Shaping a nanobody against a DinB superfamily protein

A glutamate on one of the target's helices, hydrogen-bonded to two consecutive backbone positions of a nanobody loop, marks this binding site. The target is a DinB superfamily protein from unclassified Phycisphaerae. All structures and effects here are model predictions, untested by experiment.

Target sequence: MHIAKSGITGSFASLQAVLGQLADVLAALNDEQYVRQPVGVIDGSFGGHVRHCLDHCESLCRGAASGLIDYDQRERGTPVETSRTAALAAIASIERSLAALDDAALTLPLRVTTLLAGDRAAITSDSSLGRELAFVLSHTVHHYALLAAICRTLGVPTPARFGFAPSTISYLDSPACAR

Starting nanobody: QVQLQESGGGLVQAGGSLRLSCAASERTDSINKMGWFRQGPGKEREFAAAIFLLIGETYYADSVKGRFTISRDNDKNTVYLQMNSLKPDDTAVYYCAAGKRFSFGQADLPSQYDYWGQGTQVTVSS

The predicted pose of the binder on its target:
Amino acid sequence: MHIAKSGITGSFASLQAVLGQLADVLAALNDEQYVRQPVGVIDGSFGGHVRHCLDHCESLCRGAASGLIDYDQRERGTPVETSRTAALAAIASIERSLAALDDAALTLPLRVTTLLAGDRAAITSDSSLGRELAFVLSHTVHHYALLAAICRTLGVPTPARFGFAPSTISYLDSPACAR
Amino acid sequence: QVQLQESGGGLVQAGGSLRLSCAASERTDSINKMGWFRQGPGKEREFAAAIFLLIGETYYADSVKGRFTISRDNDKNTVYLQMNSLKPDDTAVYYCAAGKRFSFGQADLPSQYDYWGQGTQVTVSS
Repeated sequence: MHIAKSGITGSFASLQAVLGQLADVLAALNDEQYVRQPVGVIDGSFGGHVRHCLDHCESLCRGAASGLIDYDQRERGTPVETSRTAALAAIASIERSLAALDDAALTLPLRVTTLLAGDRAAITSDSSLGRELAFVLSHTVHHYALLAAICRTLGVPTPARFGFAPSTISYLDSPACAR
Repeated sequence: QVQLQESGGGLVQAGGSLRLSCAASERTDSINKMGWFRQGPGKEREFAAAIFLLIGETYYADSVKGRFTISRDNDKNTVYLQMNSLKPDDTAVYYCAAGKRFSFGQADLPSQYDYWGQGTQVTVSS
């Protein structure tokens, strides 16, 4: 089957959902807006933030296969930062990788290498795929707040709940939230 | 309102081929994906194939993979379904669908499609 099962559930669906939000925003931008440096808002173009988010997602997917993640060791020179269609293709690839995972994978042990400072010293820590999923999701949502600011300067609307944490979405969708 | 028009259905012998077309009308809303669903006699509507128009990514149900090919003509908002090696079990009404959202992993869900054609009958005789 080329397509994930209908009604995808489980913990990885949360990351798939936020990636779908990003794809919708990418479809609403044009190529010039994607690479434009926003003056006086934040550092980095829309495309730069997208690349950063997608690099983390890709590292998570590779880590699920290898047991090792280095978020600071990223492929350079890819067209994701400068091409909306390359970013959309990367999202499609990440979503295919995520669709192959289920909640049994959450306990997969991982080793994670992280720079703590700009001095090139790194640490390696024990972790799990579930813990790293939570980190990547939080990191992605944080960048979406920055992307929303860029969209405001461009006059481009964002989808409802763009950048909302999964716990916020779950609370808002609960029957108790109606009051 | 987007209107979808299917064409190319008909009667064909098992082992044969048909090519379906679906054209979408001009609209103010963006269409980002198009797909084909089918409903056989006494069966529920099921996903067959989809294509994301901007990047050309394609998705297929297992039952048709390797026999069916979805393709696009972006200039005309038109998609095609080339159906080869047809079997009697492929007999169905084929519906074209179009959606505004990406959501790559859910392209097989009817709820992800905003517009639907009236359907075209495909009958495969043994």

Numbering runs sequentially along each chain, without an antibody scheme. The nanobody's CDR2 loop meets target T85, L88, A92 and R96, while CDR3 spans from target D24 to that glutamate, E95. Every swap is made in the working design, meaning the best nanobody so far.

Problem: Does binding get worse or better with I55->E and L109->P? I55 rests on target T85 and L88; L109 grazes target S6.

Solution: Far worse, the model predicts, with no reliable placement. A charge against leucine may be costly, or proline may distort CDR3.

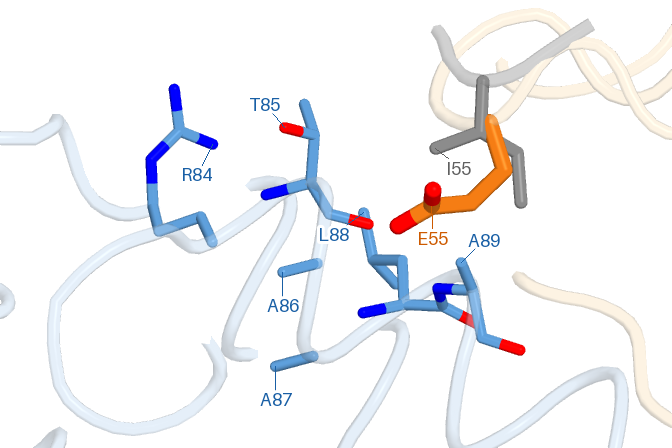
I55->E overlaid on the working design near target T85 and L88, with the old side chain gray, the new orange and target residues blue. Here and below, any dashes link polar atoms that lie close in one sampled model; the description keeps to bonds found in a majority of the models.

Problem: What do E57->G and L109->Y do to affinity? E57 touches target A92 and forms a salt bridge with R96; L109 skims target S6.

Solution: They sharply reduce predicted affinity. The new contacts are uncertain, but glycine cannot keep the salt bridge, which may contribute.

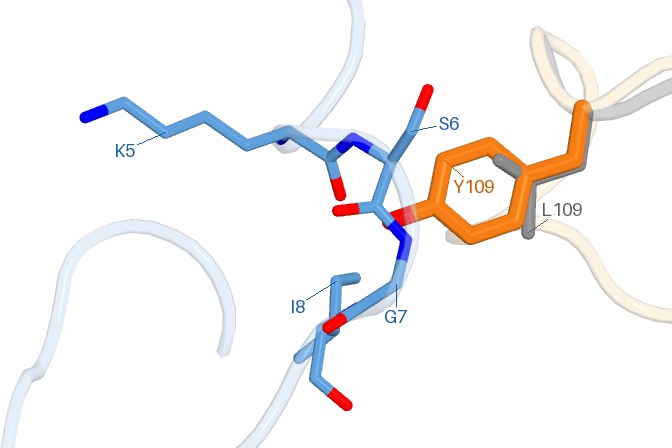
L109->Y overlaid on the working design near target K5, S6 and I8.

Problem: Is E57->R with A107->I an upgrade? E57 pairs with target R96, while A107 has no lasting partner.

Solution: No, a predicted downgrade, without a trustworthy bound structure. The new arginine may repel target R96, though isoleucine could share the blame.

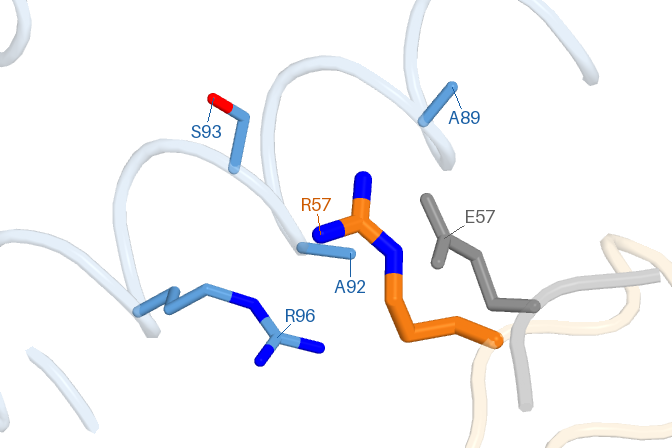
E57->R beside target A92 and R96.

Problem: State whether E57->G with L109->K is favourable for binding. Again, E57 bridges to target R96 and L109 brushes target S6.

Solution: Unfavourable, as computed, and the docking is unclear. All three variants lacking E57 lose, suggesting its salt bridge matters, although none isolates it.

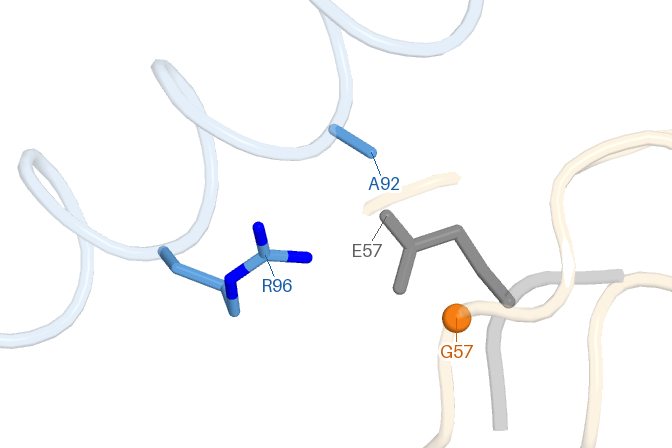
E57->G beside target A92 and R96.

Problem: If the working design acquires A107->G, at a position with no stable target contact, which way does binding move?

Solution: Steeply downward, in the prediction, with no settled placement. Contacts do not explain this; perhaps glycine makes CDR3 too flexible.

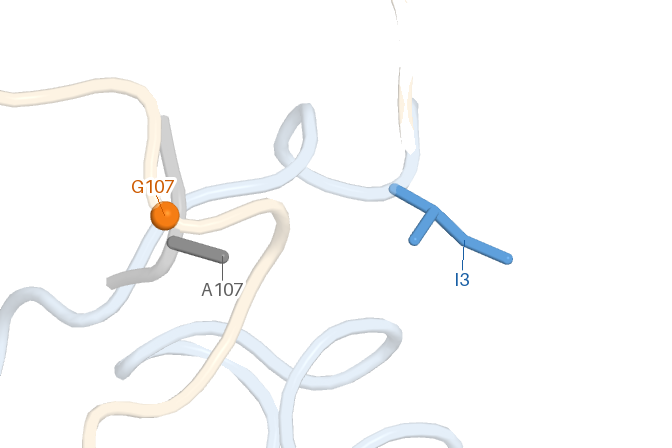
A107->G near target I3.

Problem: Would R101->Y and G105->E leave the nanobody binding any differently? R101 just reaches target D24, and the G105 backbone hydrogen-bonds to target E95.

Solution: Yes, it is expected to bind more weakly. No dependable interface emerges, and either swap could be responsible.

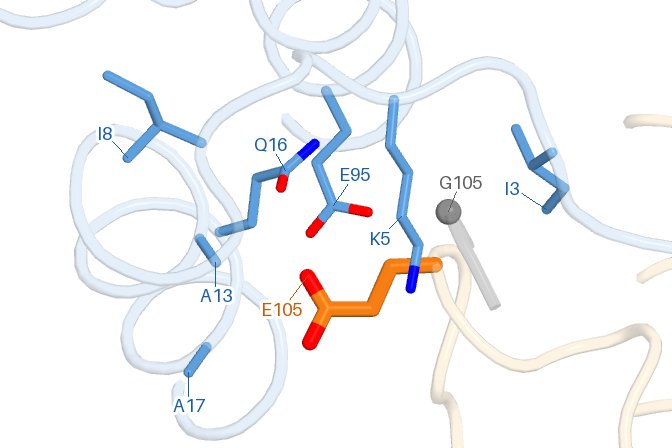
G105->E among target Q16, A17 and E95.

Problem: Does binding get worse or better with Y59->P and L109->R? Y59 lightly touches target A92 and R96, as L109 does target S6.

Solution: Worse, by prediction, with the contacts unresolved. Proline may disturb the strand beside CDR2, but arginine's part cannot be separated.

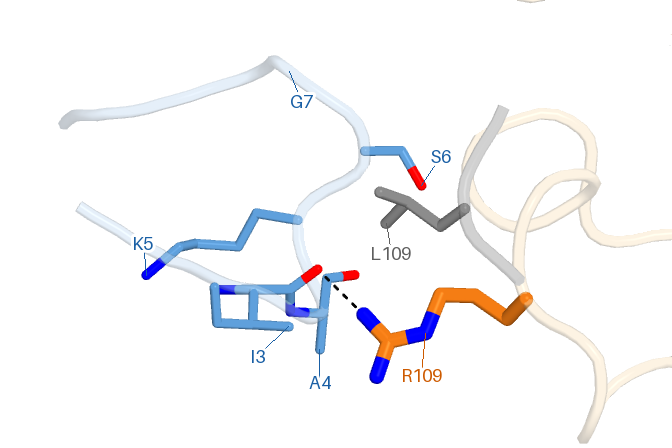
L109->R near target K5 and S6.

Problem: What does G105->E alone do to affinity? The glycine's backbone bonds to target E95.

Solution: It reduces modelled affinity, leaving the placement doubtful. A plausible cause is repulsion between the new glutamate and target E95.

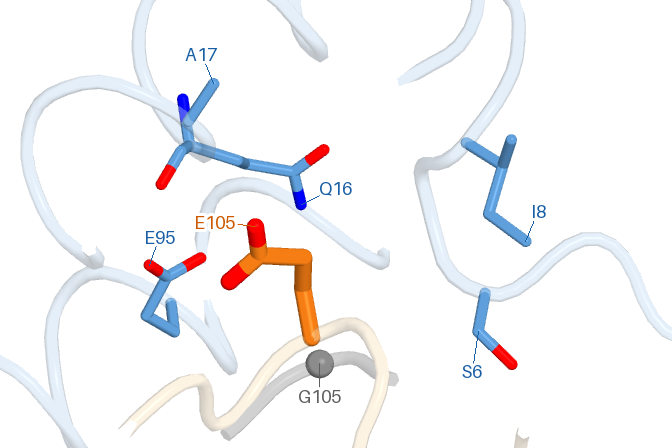
G105->E near target I8, Q16, A17 and E95.

Problem: Is R101->H an upgrade? The arginine has only glancing contact with target D24.

Solution: No, more of a predicted sidegrade, and it is not kept. Histidine leans on target D24 and hydrogen-bonds to it, so one polar partner apparently serves about as well as the other.

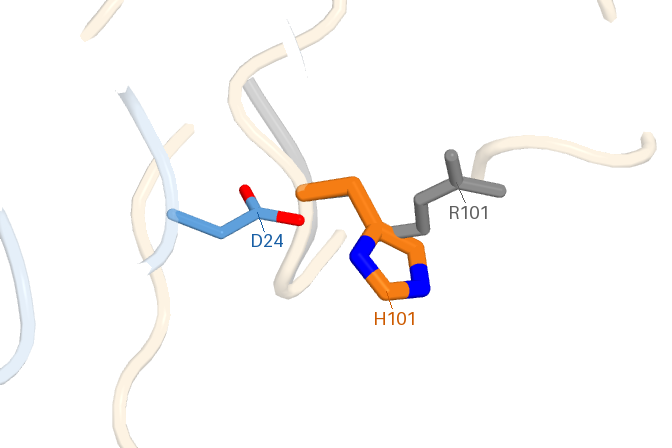
R101->H beside target D24.

Problem: State whether F104->L with D108->N is favourable. F104 lies against target I91, A92 and E95, with a backbone hydrogen bond to E95; D108 grazes target A4 and S6.

Solution: Unfavourable, the model suggests, without a convincing complex. Leucine may cover this helical patch less well than a flat ring, though losing the D108 charge could also matter.

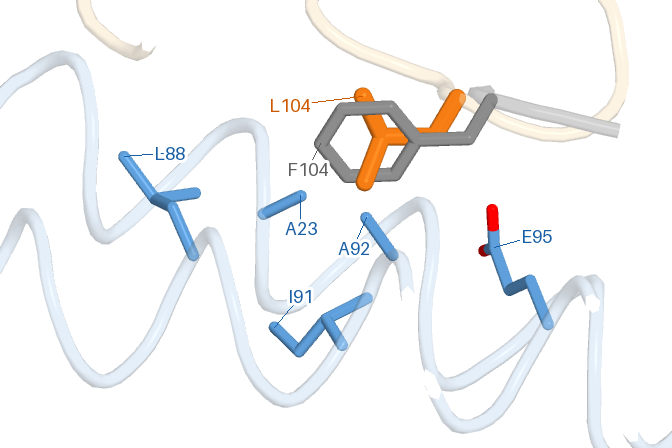
F104->L among target L88, I91, A92 and E95.

Problem: If the working design acquires F104->H and A107->P, which way does binding move? F104 covers target I91, A92 and E95; A107 holds no steady contact.

Solution: Far downward, as modelled, and the fit is undetermined. Histidine may be too polar for this patch, and proline may bend the loop.

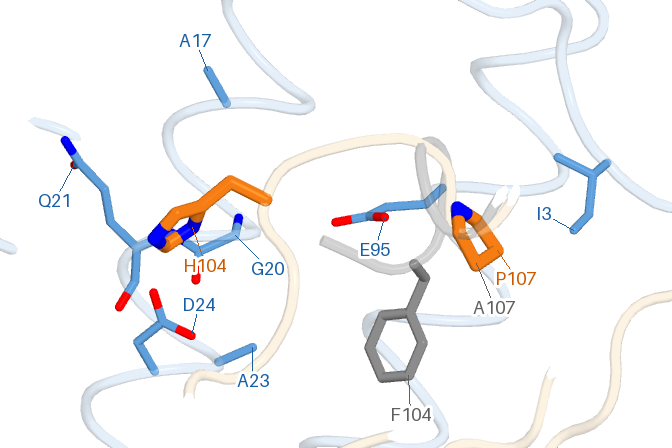
F104->H and A107->P overlaid on the working design near target I3, G20, D24 and E95.

Problem: Would F102->Y and G105->Y change binding? F102 sits on target A23, A27 and L88, with a backbone hydrogen bond to D24; G105 bonds to target E95.

Solution: Yes, predicted binding is stronger, and both swaps join the working design. Y102 keeps the old contacts, Y105 reaches target A13, Q16 and A17, and binder S103 now meets target G20. The added coverage of this helix probably helps, though neither swap is tested alone.

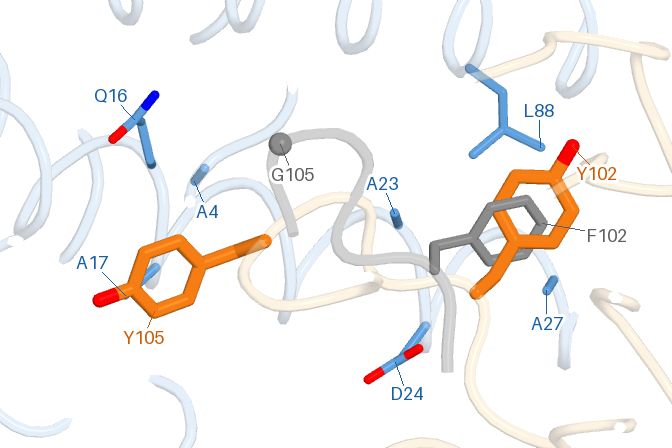
F102->Y and G105->Y with target Q16, A17, A23, D24, A27 and L88.

Problem: Does binding get worse or better with S103->P? The serine touches target G20 and makes a backbone hydrogen bond to target D24.

Solution: Better, the model predicts, and the swap is kept. Proline stays against target G20 but gives up the hydrogen bond, and binder Y105 loses target A13. Contacts alone do not explain the gain; proline may stiffen the loop in its bound shape.

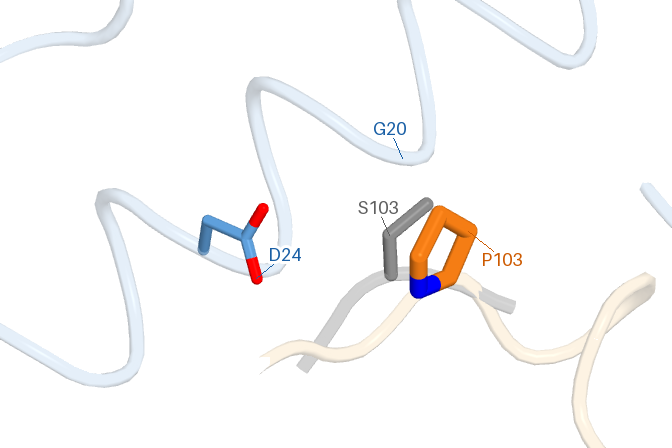
S103->P beside target G20 and D24.

Problem: What do T58->H and D108->E do to affinity? T58 only skims target M1, and D108 target S6.

Solution: They greatly reduce computed affinity, and no clear arrangement appears. Such faint contacts cannot account for this; altered loop shape is one possibility.

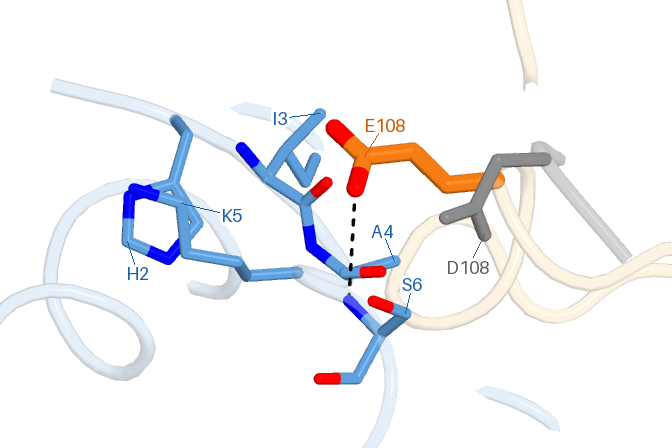
D108->E near target A4, K5 and S6.

Problem: Is L54->E with L109->V an upgrade? In the working design, L54 rests on target T85, and L109 now has no consistent contact.

Solution: Yes, a predicted upgrade, and both swaps are kept. E54 retains target T85 and adds a salt bridge to R84, while V109 brushes target S6. Target R96 also gains a backbone hydrogen bond with binder T58 and contact with binder Y59. The new charge pair is a plausible contributor, but its share is not isolated.

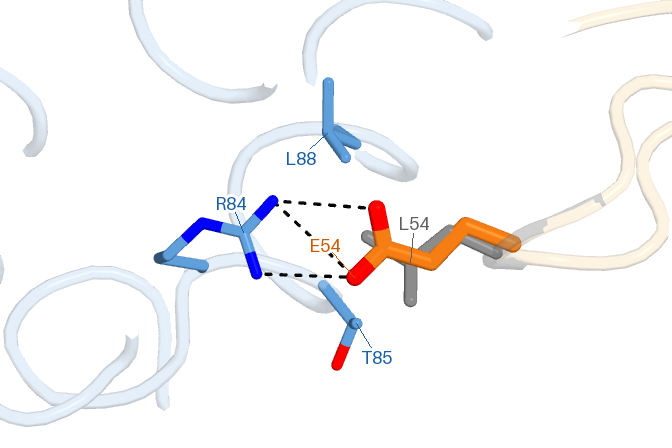
L54->E beside target R84, T85 and L88.

The best design overall carries L54->E, F102->Y, S103->P, G105->Y and L109->V. It is predicted to bind far better than the start, with a confidently modelled interface.

Final nanobody: QVQLQESGGGLVQAGGSLRLSCAASERTDSINKMGWFRQGPGKEREFAAAIFLEIGETYYADSVKGRFTISRDNDKNTVYLQMNSLKPDDTAVYYCAAGKRYPFYQADVPSQYDYWGQGTQVTVSS

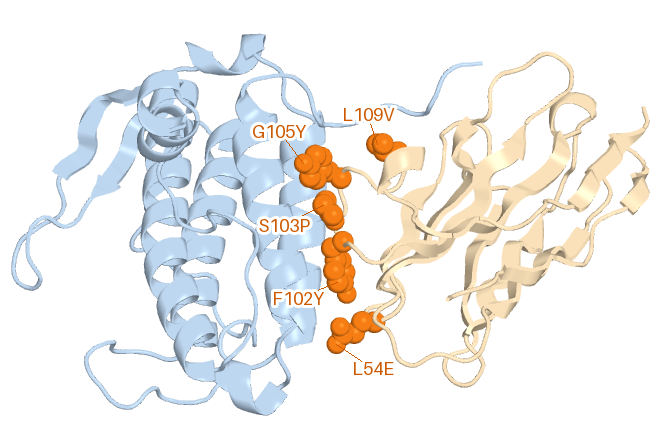
The whole final complex, with the target pale blue, the nanobody pale orange and side chains that differ from the start as orange spheres.

For this target, the predictions favour rings laid across alanine-rich helices. In CDR3, that means Y102 on target A23, A27 and L88, F104 on target I91 and A92, and Y105 on target Q16 and A17, with a rigid P103 over target G20. Backbone hydrogen bonds tie binder Y102 to target D24, and binder F104 and Y105 to target E95. In CDR2, hydrophobic I55 covers target T85, L88 and A89.

Around that core, the predictions favour complementary charges: binder E54 with target R84, binder E57 with target R96, and binder R101 with target D24, where histidine does about as well in the starting design. They argue directly against glutamate at binder position 105 and glycine at 107. Less directly, since the swaps come in pairs, they discourage removing binder E57, charging I55 or replacing F104. Even a loop position with little target contact may be costly to change.